# Side-chain changes in a minibinder against a Mop domain-containing protein

Target, from a Mop domain-containing protein of Basilea psittacipulmonis: MIKNIHHYHDLHILAIDINGLTIYAELNSFAYQNLSVDPDKPTMVFIKAPHVSVMTDLPPFRLSAENQIKGIIKKIETGAVNTLIELLTESGHSLFSVITVGSCETLQLKTGQSVYAVFRANQVVIAQT

Starting binder, 63 residues: SAALTVREVRRYAKEFFATLGVAPENVETVKSDAEDDDDAPATDLLFRLTNYDEGARWNVFVA

Backbone model:
Amino acid sequence: MIKNIHHYHDLHILAIDINGLTIYAELNSFAYQNLSVDPDKPTMVFIKAPHVSVMTDLPPFRLSAENQIKGIIKKIETGAVNTLIELLTESGHSLFSVITVGSCETLQLKTGQSVYAVFRANQVVIAQT
Amino acid sequence: SAALTVREVRRYAKEFFATLGVAPENVETVKSDAEDDDDAPATDLLFRLTNYDEGARWNVFVA
């Protein structure tokens, strides 16, 4: 359910509640108008897994990425080039990231580890029927 | 607000991916340990686009 809509000139920031998980989506004015967003309709939220970064700790500086979601690594599936990371969020949702095998090794990611999924609101696509 | 079922979300996701040039036969719903009940309410799913060497993956949530 869409909780809030913030308007900044030609940009519209939607705060979308998914049973306790909040995801921020950014729409330009053309997308917002053309979608005719209805807060009472079911909203589908599409997020490309490679757009989701994994951080082992939040840094002491602030990030401009609007989505910063804490979770525990539930599963790591390593391929030849890429690694699929399944995060279990505090709200009980599964959120997937795809990173390189090299990045997974450099960060020393392990199942059971607490991390943050980080992505921009402009990398989120929404749809309503 | 009415919930969407897994079956409905799969159908709409195929329509969305078609706008990106992905044929519907190349859209696969990936479920690890979840019950495979198409009539259950959908909350979070993972899709795989199988027509690419590395297979693109997409999170889909229903609010």

The site lay mostly on target β-strands. The binder's third strand paired through its backbone with target Thr43, Val45, Ile47 and Ala49. Its helix covered target Met44 and Phe46, and its second strand reached target His93, Ser94 and Phe96. All structures and binding outcomes here were computed, and none came from an assay.

(1) The first variant, p.Leu4Trp/p.Glu54Thr, changed two binder loops: Leu4 rested on target Pro42 and Met44, and Glu54 hydrogen-bonded to target Asn82. Predicted binding was essentially unchanged, and the starting design stayed. Trp4 also reached target Thr129, while Thr54 only grazed Asn82, so the effects may have been small or offsetting.

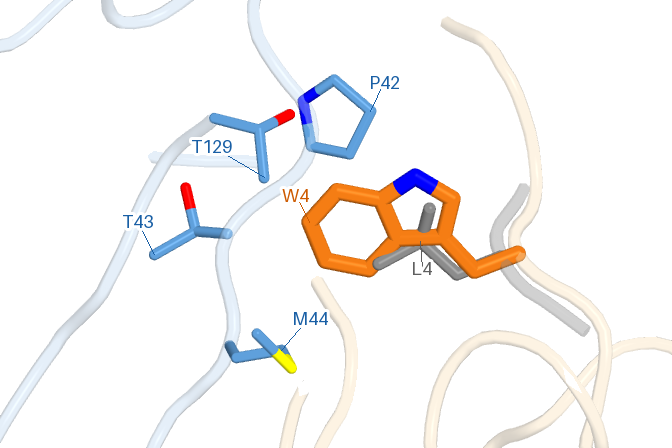
The p.Leu4Trp change, with the old side chain gray, the new one orange, and target Pro42, Met44 and Thr129 blue. In every panel, a dashed line is a polar contact in that particular model; only those that persist from model to model count as bonds in the text.

(2) In p.Tyr12Asp/p.Trp58Ala, the helix tyrosine had touched target Met44 and Thr129, and the third-strand tryptophan target Phe46, Ile47 and Lys48. The variant was predicted to bind far worse and was dropped. It could not be placed reliably on the target, plausibly because so much aromatic surface was gone.

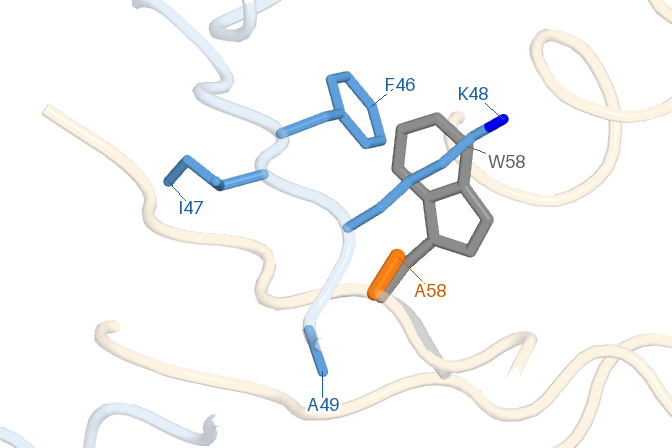
The p.Trp58Ala change beside target Phe46, Ile47 and Lys48.

(3) The pair p.Ala56Asp/p.Arg57Leu replaced a loop alanine without steady contacts and a third-strand arginine that paired with target Ala49 and touched Leu84. The modelled interaction got stronger, making this the best design so far. Asp56 formed a salt bridge with target Lys48, while Leu57 kept arginine's contacts. The charge pairing was a plausible cause, though neither change was tested alone.

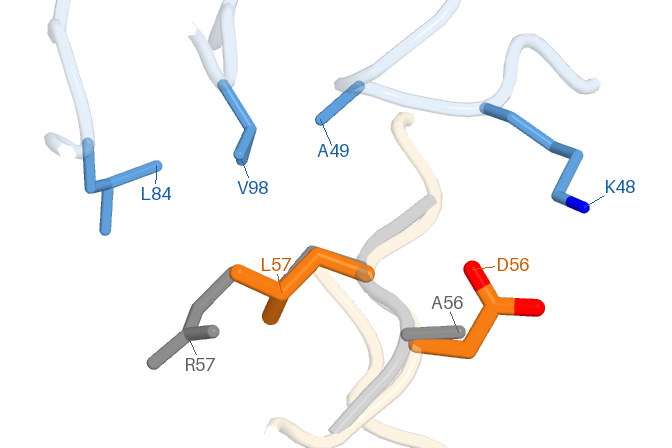
The p.Ala56Asp/p.Arg57Leu changes near target Lys48, Ala49 and Leu84.

(4) Next came p.Lys31Asn/p.Phe61Ile. First-strand Lys31 had touched target Phe96 and formed a salt bridge with Glu86, close to the like-charged Lys74. Third-strand Phe61 had filled a largely hydrophobic pocket of target Ile18, Leu21, Ile23, Ile47, Ser94 and Leu95. The pair was expected to hurt and was discarded. Asn31 kept only Phe96, and Ile61 held its backbone pairing but packed only against Ile18, probably being too short for the pocket.

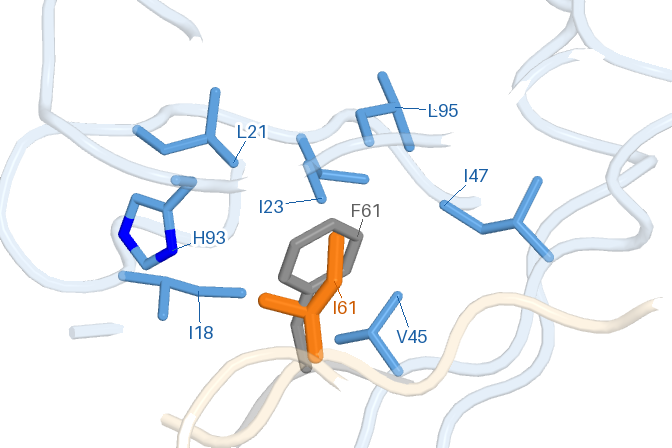
The p.Phe61Ile change among target Ile18, Leu21, Ile23 and Leu95.

(5) With p.Leu4Phe/p.Leu57Tyr, rings replaced the leucine on target Pro42 and Met44 and the leucine on target Leu84. Modelled binding stayed about level, so neither was adopted. Phe4 extended to target Thr129 and Tyr57 to target Val98, suggesting that extra contact at these spots was worth little.

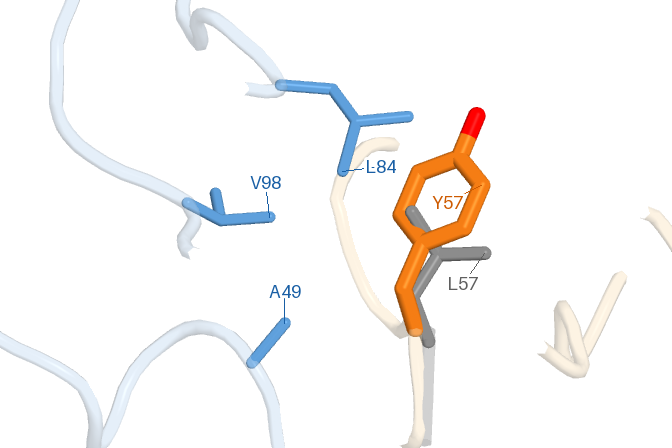
The p.Leu57Tyr change beside target Ala49, Leu84 and Val98.

(6) The variant p.Lys31Val/p.Trp58Val removed the lysine paired with target Glu86 and the tryptophan spanning target Phe46 to Lys48. The modelled interaction got much weaker, and the variant was set aside. Val31 kept only target Phe96, and Val58 lost Ile47. A small branched side chain probably could not replace the broad indole ring.

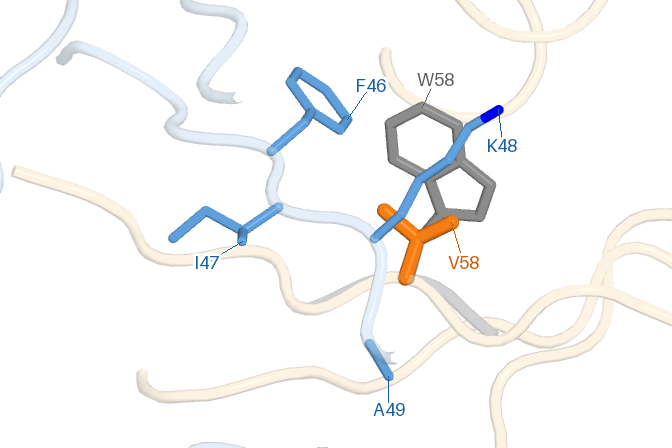
The p.Trp58Val change beside target Phe46, Ile47 and Lys48.

(7) In p.Glu54Leu/p.Phe61Ile, the glutamate had bonded to target Asn82 and the phenylalanine had occupied the pocket. Predicted binding was far worse, and neither change was kept. Leu54 had no steady partner, and Ile61 again packed only against target Ile18. Losing the polar contact may have compounded an underfilled pocket.

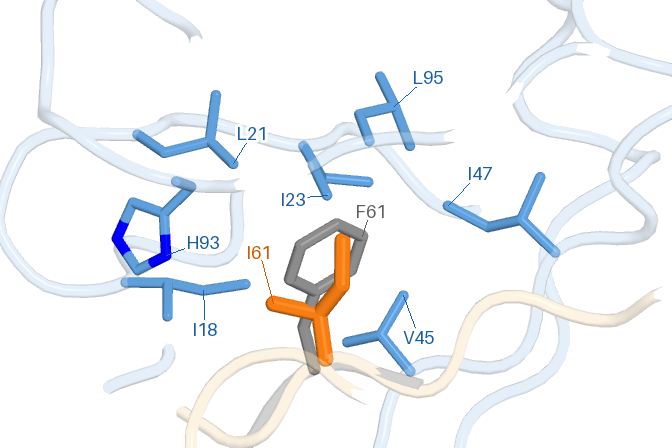
The p.Phe61Ile change among target Ile18, Ile23, Ile47 and Leu95.

(8) The pair p.Asn26Asp/p.Lys31Phe altered a loop residue without steady contacts and the lysine beside target Lys74, Glu86 and Phe96. It was expected to help and became the best design so far. Phe31 lay against target Ser94 and Phe96, while Asp26 remained unengaged. Binder Phe17 and Leu46 gained target Phe46 and Leu84, respectively, although binder Asp56 lost its salt bridge. Added packing and relief of charge repulsion may have outweighed the lost ion pairs.

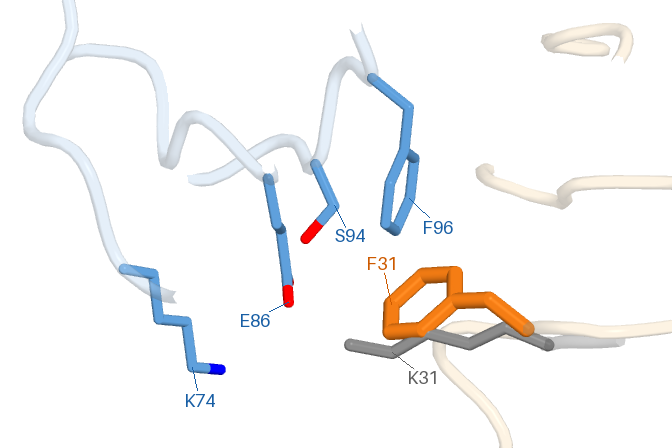
The p.Lys31Phe change near target Lys74, Glu86, Ser94 and Phe96.

(9) Polar strand residues changed in p.Asp44Glu/p.Asn59Val. Asp44 had hydrogen-bonded to target His93 and the Ser94 backbone, and the Asn59 side chain to the backbone of target Ile47 and Phe96. The variant was predicted to bind worse and was dropped. Glu44 lost the His93 bond, and binder Phe31 lost its packing. Val59 preserved strand pairing but could form no side-chain hydrogen bonds, a likely part of the cost.

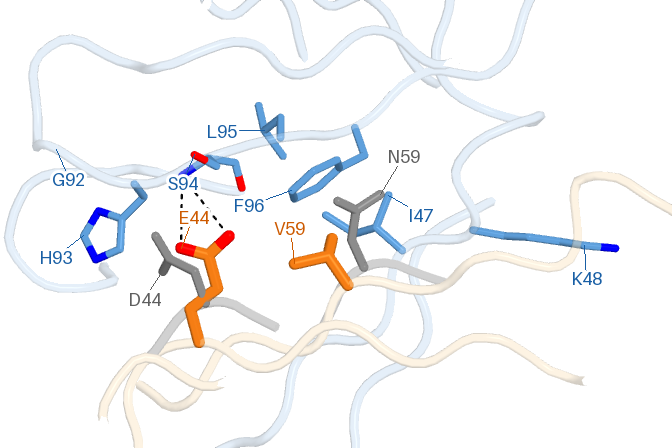
The p.Asp44Glu/p.Asn59Val changes near target Ile47, His93, Ser94 and Phe96.

(10) The variant p.Phe31Tyr/p.Asn59Pro replaced the ring on target Ser94 and Phe96 and the asparagine linking target Ile47 and Phe96. Modelled binding weakened sharply, and both changes were discarded. Tyr31 made no lasting contact. Pro59 retained a backbone bond to Ile47, but proline has neither a backbone NH nor a side-chain amide, which probably suited this strand poorly.

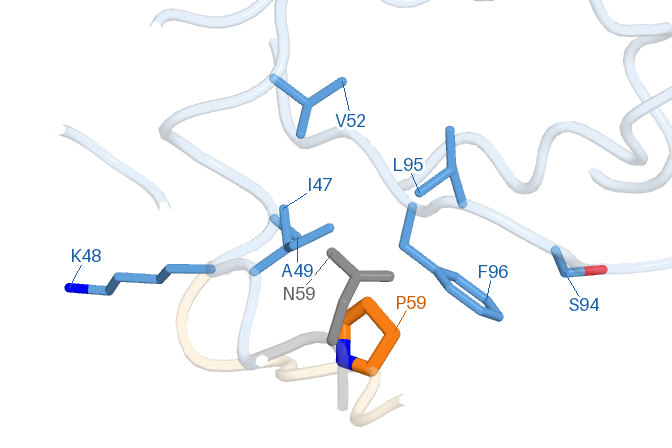
The p.Asn59Pro change beside target Ile47, Leu95 and Phe96.

(11) In p.Tyr52Thr/p.Leu57Arg, the loop tyrosine had lacked a steady partner, and the leucine had contacted target Ala49 and Leu84. This variant was predicted to bind better and became the best design so far. Thr52 was likewise unengaged, the restored Arg57 kept the same partners, and binder Leu4 regained target Met44. These contacts did not clearly explain the gain.

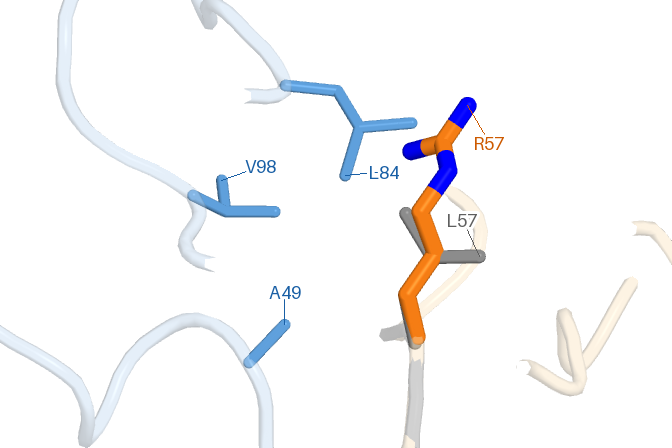
The p.Leu57Arg change beside target Ala49, Leu84 and Val98.

(12) The pair p.Tyr12His/p.Trp58Lys exchanged the tyrosine on target Met44 and Thr129 and the tryptophan over target Phe46 to Lys48. It was expected to hurt greatly and was not kept. His12 held tyrosine's contacts, whereas Lys58 touched only Lys48. Lost hydrophobic packing and adjacent positive charges were the likely causes.

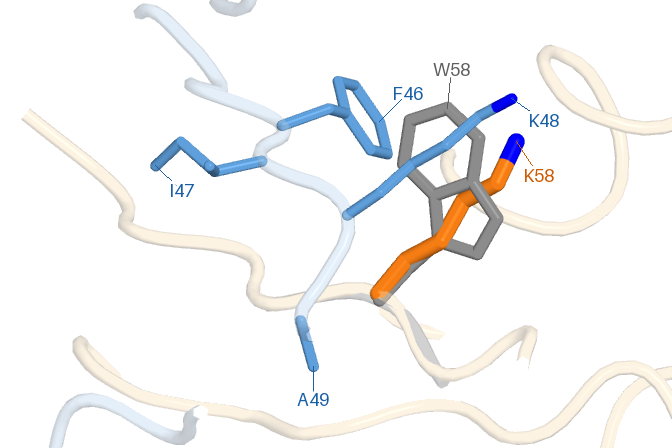
The p.Trp58Lys change beside target Phe46, Ile47 and Lys48.

(13) Both residues replaced in p.Ala13Phe/p.Trp58Met had touched target Phe46, from the helix and third strand respectively. The modelled interaction got weaker, and the variant was dropped. Phe13 and Met58 kept their predecessors' partners, though binder Leu4 and Val60 lost target Met44. Flexible methionine may have covered the surface less well than a flat ring, or Phe13 may have crowded it.

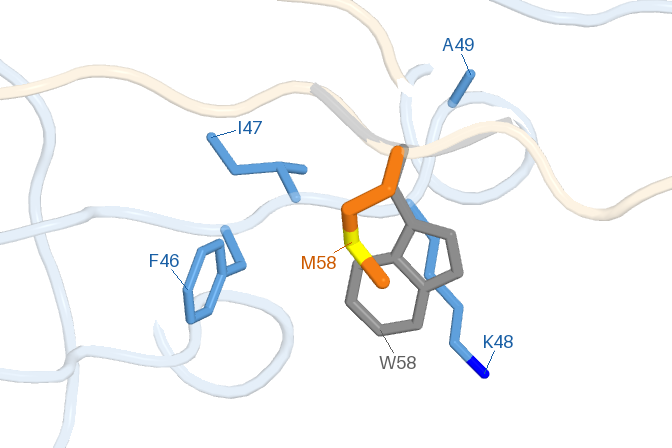
The p.Trp58Met change beside target Phe46, Ile47 and Lys48.

(14) The variant p.Ser1Trp/p.Phe61Ile changed the terminal serine, which brushed target Pro39, and the pocket phenylalanine. Predicted binding was worse, so neither change carried forward. Trp1 settled against target Asp40 and Pro42, but Ile61 once more packed only against target Ile18. The new terminal contacts apparently could not compensate.

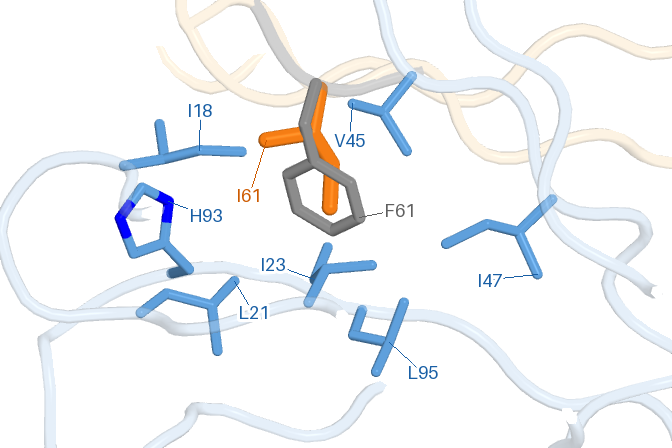
The p.Phe61Ile change among target Ile18, Leu21, Ile47 and Leu95.

(15) In p.Phe17Arg/p.Asn59Ser, the helix phenylalanine had rested on target Phe46, and the asparagine had bonded to target Ile47 and Phe96. The pair was expected to hurt severely and was discarded. No reliable bound arrangement emerged. Charge beside a hydrophobic patch and a serine too short to bridge the target's strands could each have contributed.

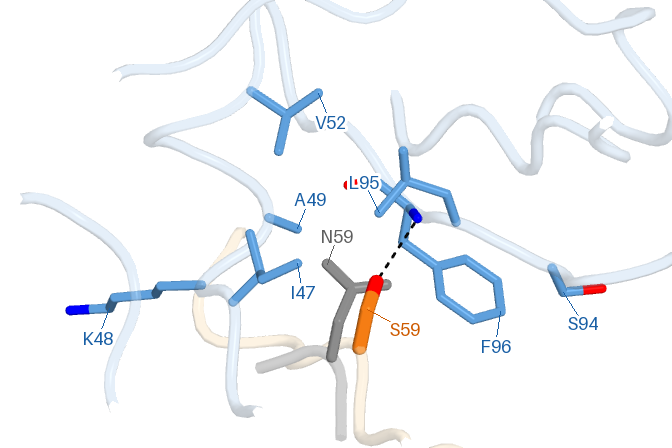
The p.Asn59Ser change beside target Ile47, Leu95 and Phe96.

(16) The pair p.Phe16Lys/p.Leu46His replaced a helix residue on target Phe46 and Val125 and a second-strand residue on target Leu84 and Phe96. The modelled interaction got far weaker, and neither change stayed. Lys16 lost Val125 and His46 lost Leu84, consistent with polar side chains suiting these hydrophobic surfaces poorly.

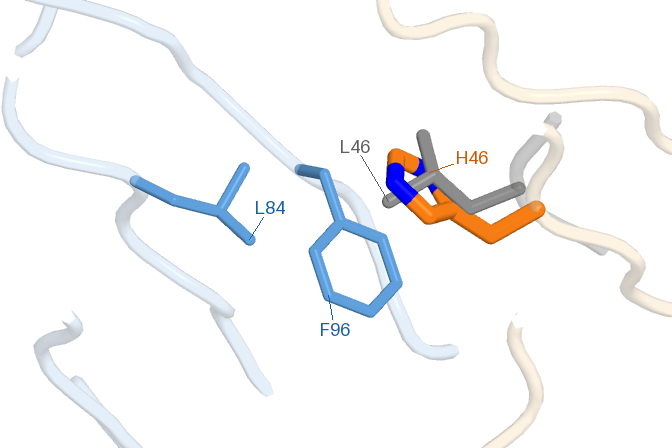
The p.Leu46His change beside target Leu84 and Phe96.

(17) Within the third strand, p.Arg57Val/p.Val62Tyr changed the arginine on target Ala49 and Leu84 and a valine that skimmed target Ile18 and Pro42 to Met44. The variant was predicted to bind worse and was set aside. Val57 kept Ala49 but lost Leu84. Tyr62 met Pro42, while binder Leu4 lost Pro42 and Met44, suggesting that the larger ring displaced it.

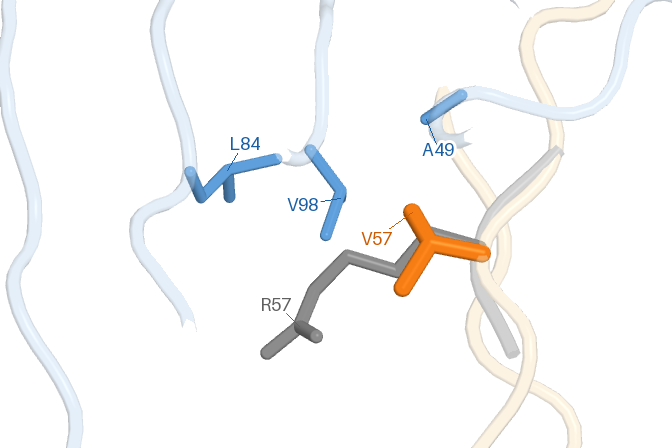
The p.Arg57Val change beside target Ala49, Leu84 and Val98.

The best design overall was variant 11, which differed from the start by p.Asn26Asp/p.Lys31Phe/p.Tyr52Thr/p.Ala56Asp. It was predicted to bind far better than the starting design, with a confidently modelled interface.

Final binder: SAALTVREVRRYAKEFFATLGVAPEDVETVFSDAEDDDDAPATDLLFRLTNTDEGDRWNVFVA

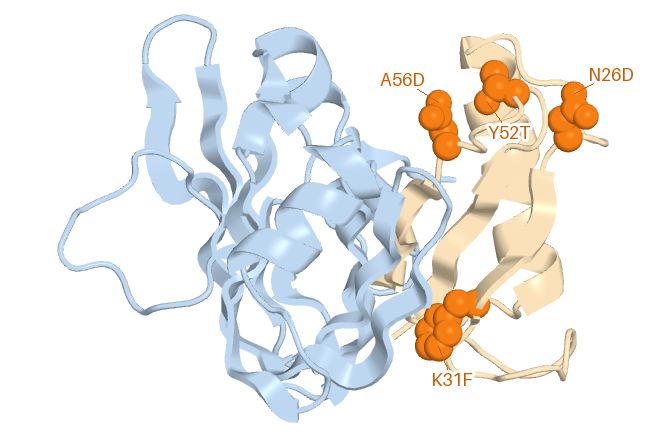
The final complex, with the target pale blue, the binder pale orange and side chains that differ from the start as orange spheres.

The predictions favored a binder strand paired along target Thr43 to Ala49. That strand was best served by a broad aromatic Trp58 over target Phe46, an Asn59 amide bonded to the target backbone, and a Phe61 ring in the hydrophobic pocket. Position 57 accepted arginine, leucine or tyrosine, all long enough to reach target Leu84. Around the strand, the favored binder placed Tyr12 on target Met44, Phe16 and Phe17 on target Phe46, Phe31 and Leu46 on target Phe96, and Asp44 against target His93. The predictions disfavored smaller or positively charged residues at binder position 58, loss of the amide at 59, isoleucine at 61 and polar replacements on the hydrophobic face. Because every variant combined changes, these single-position preferences remained inferences.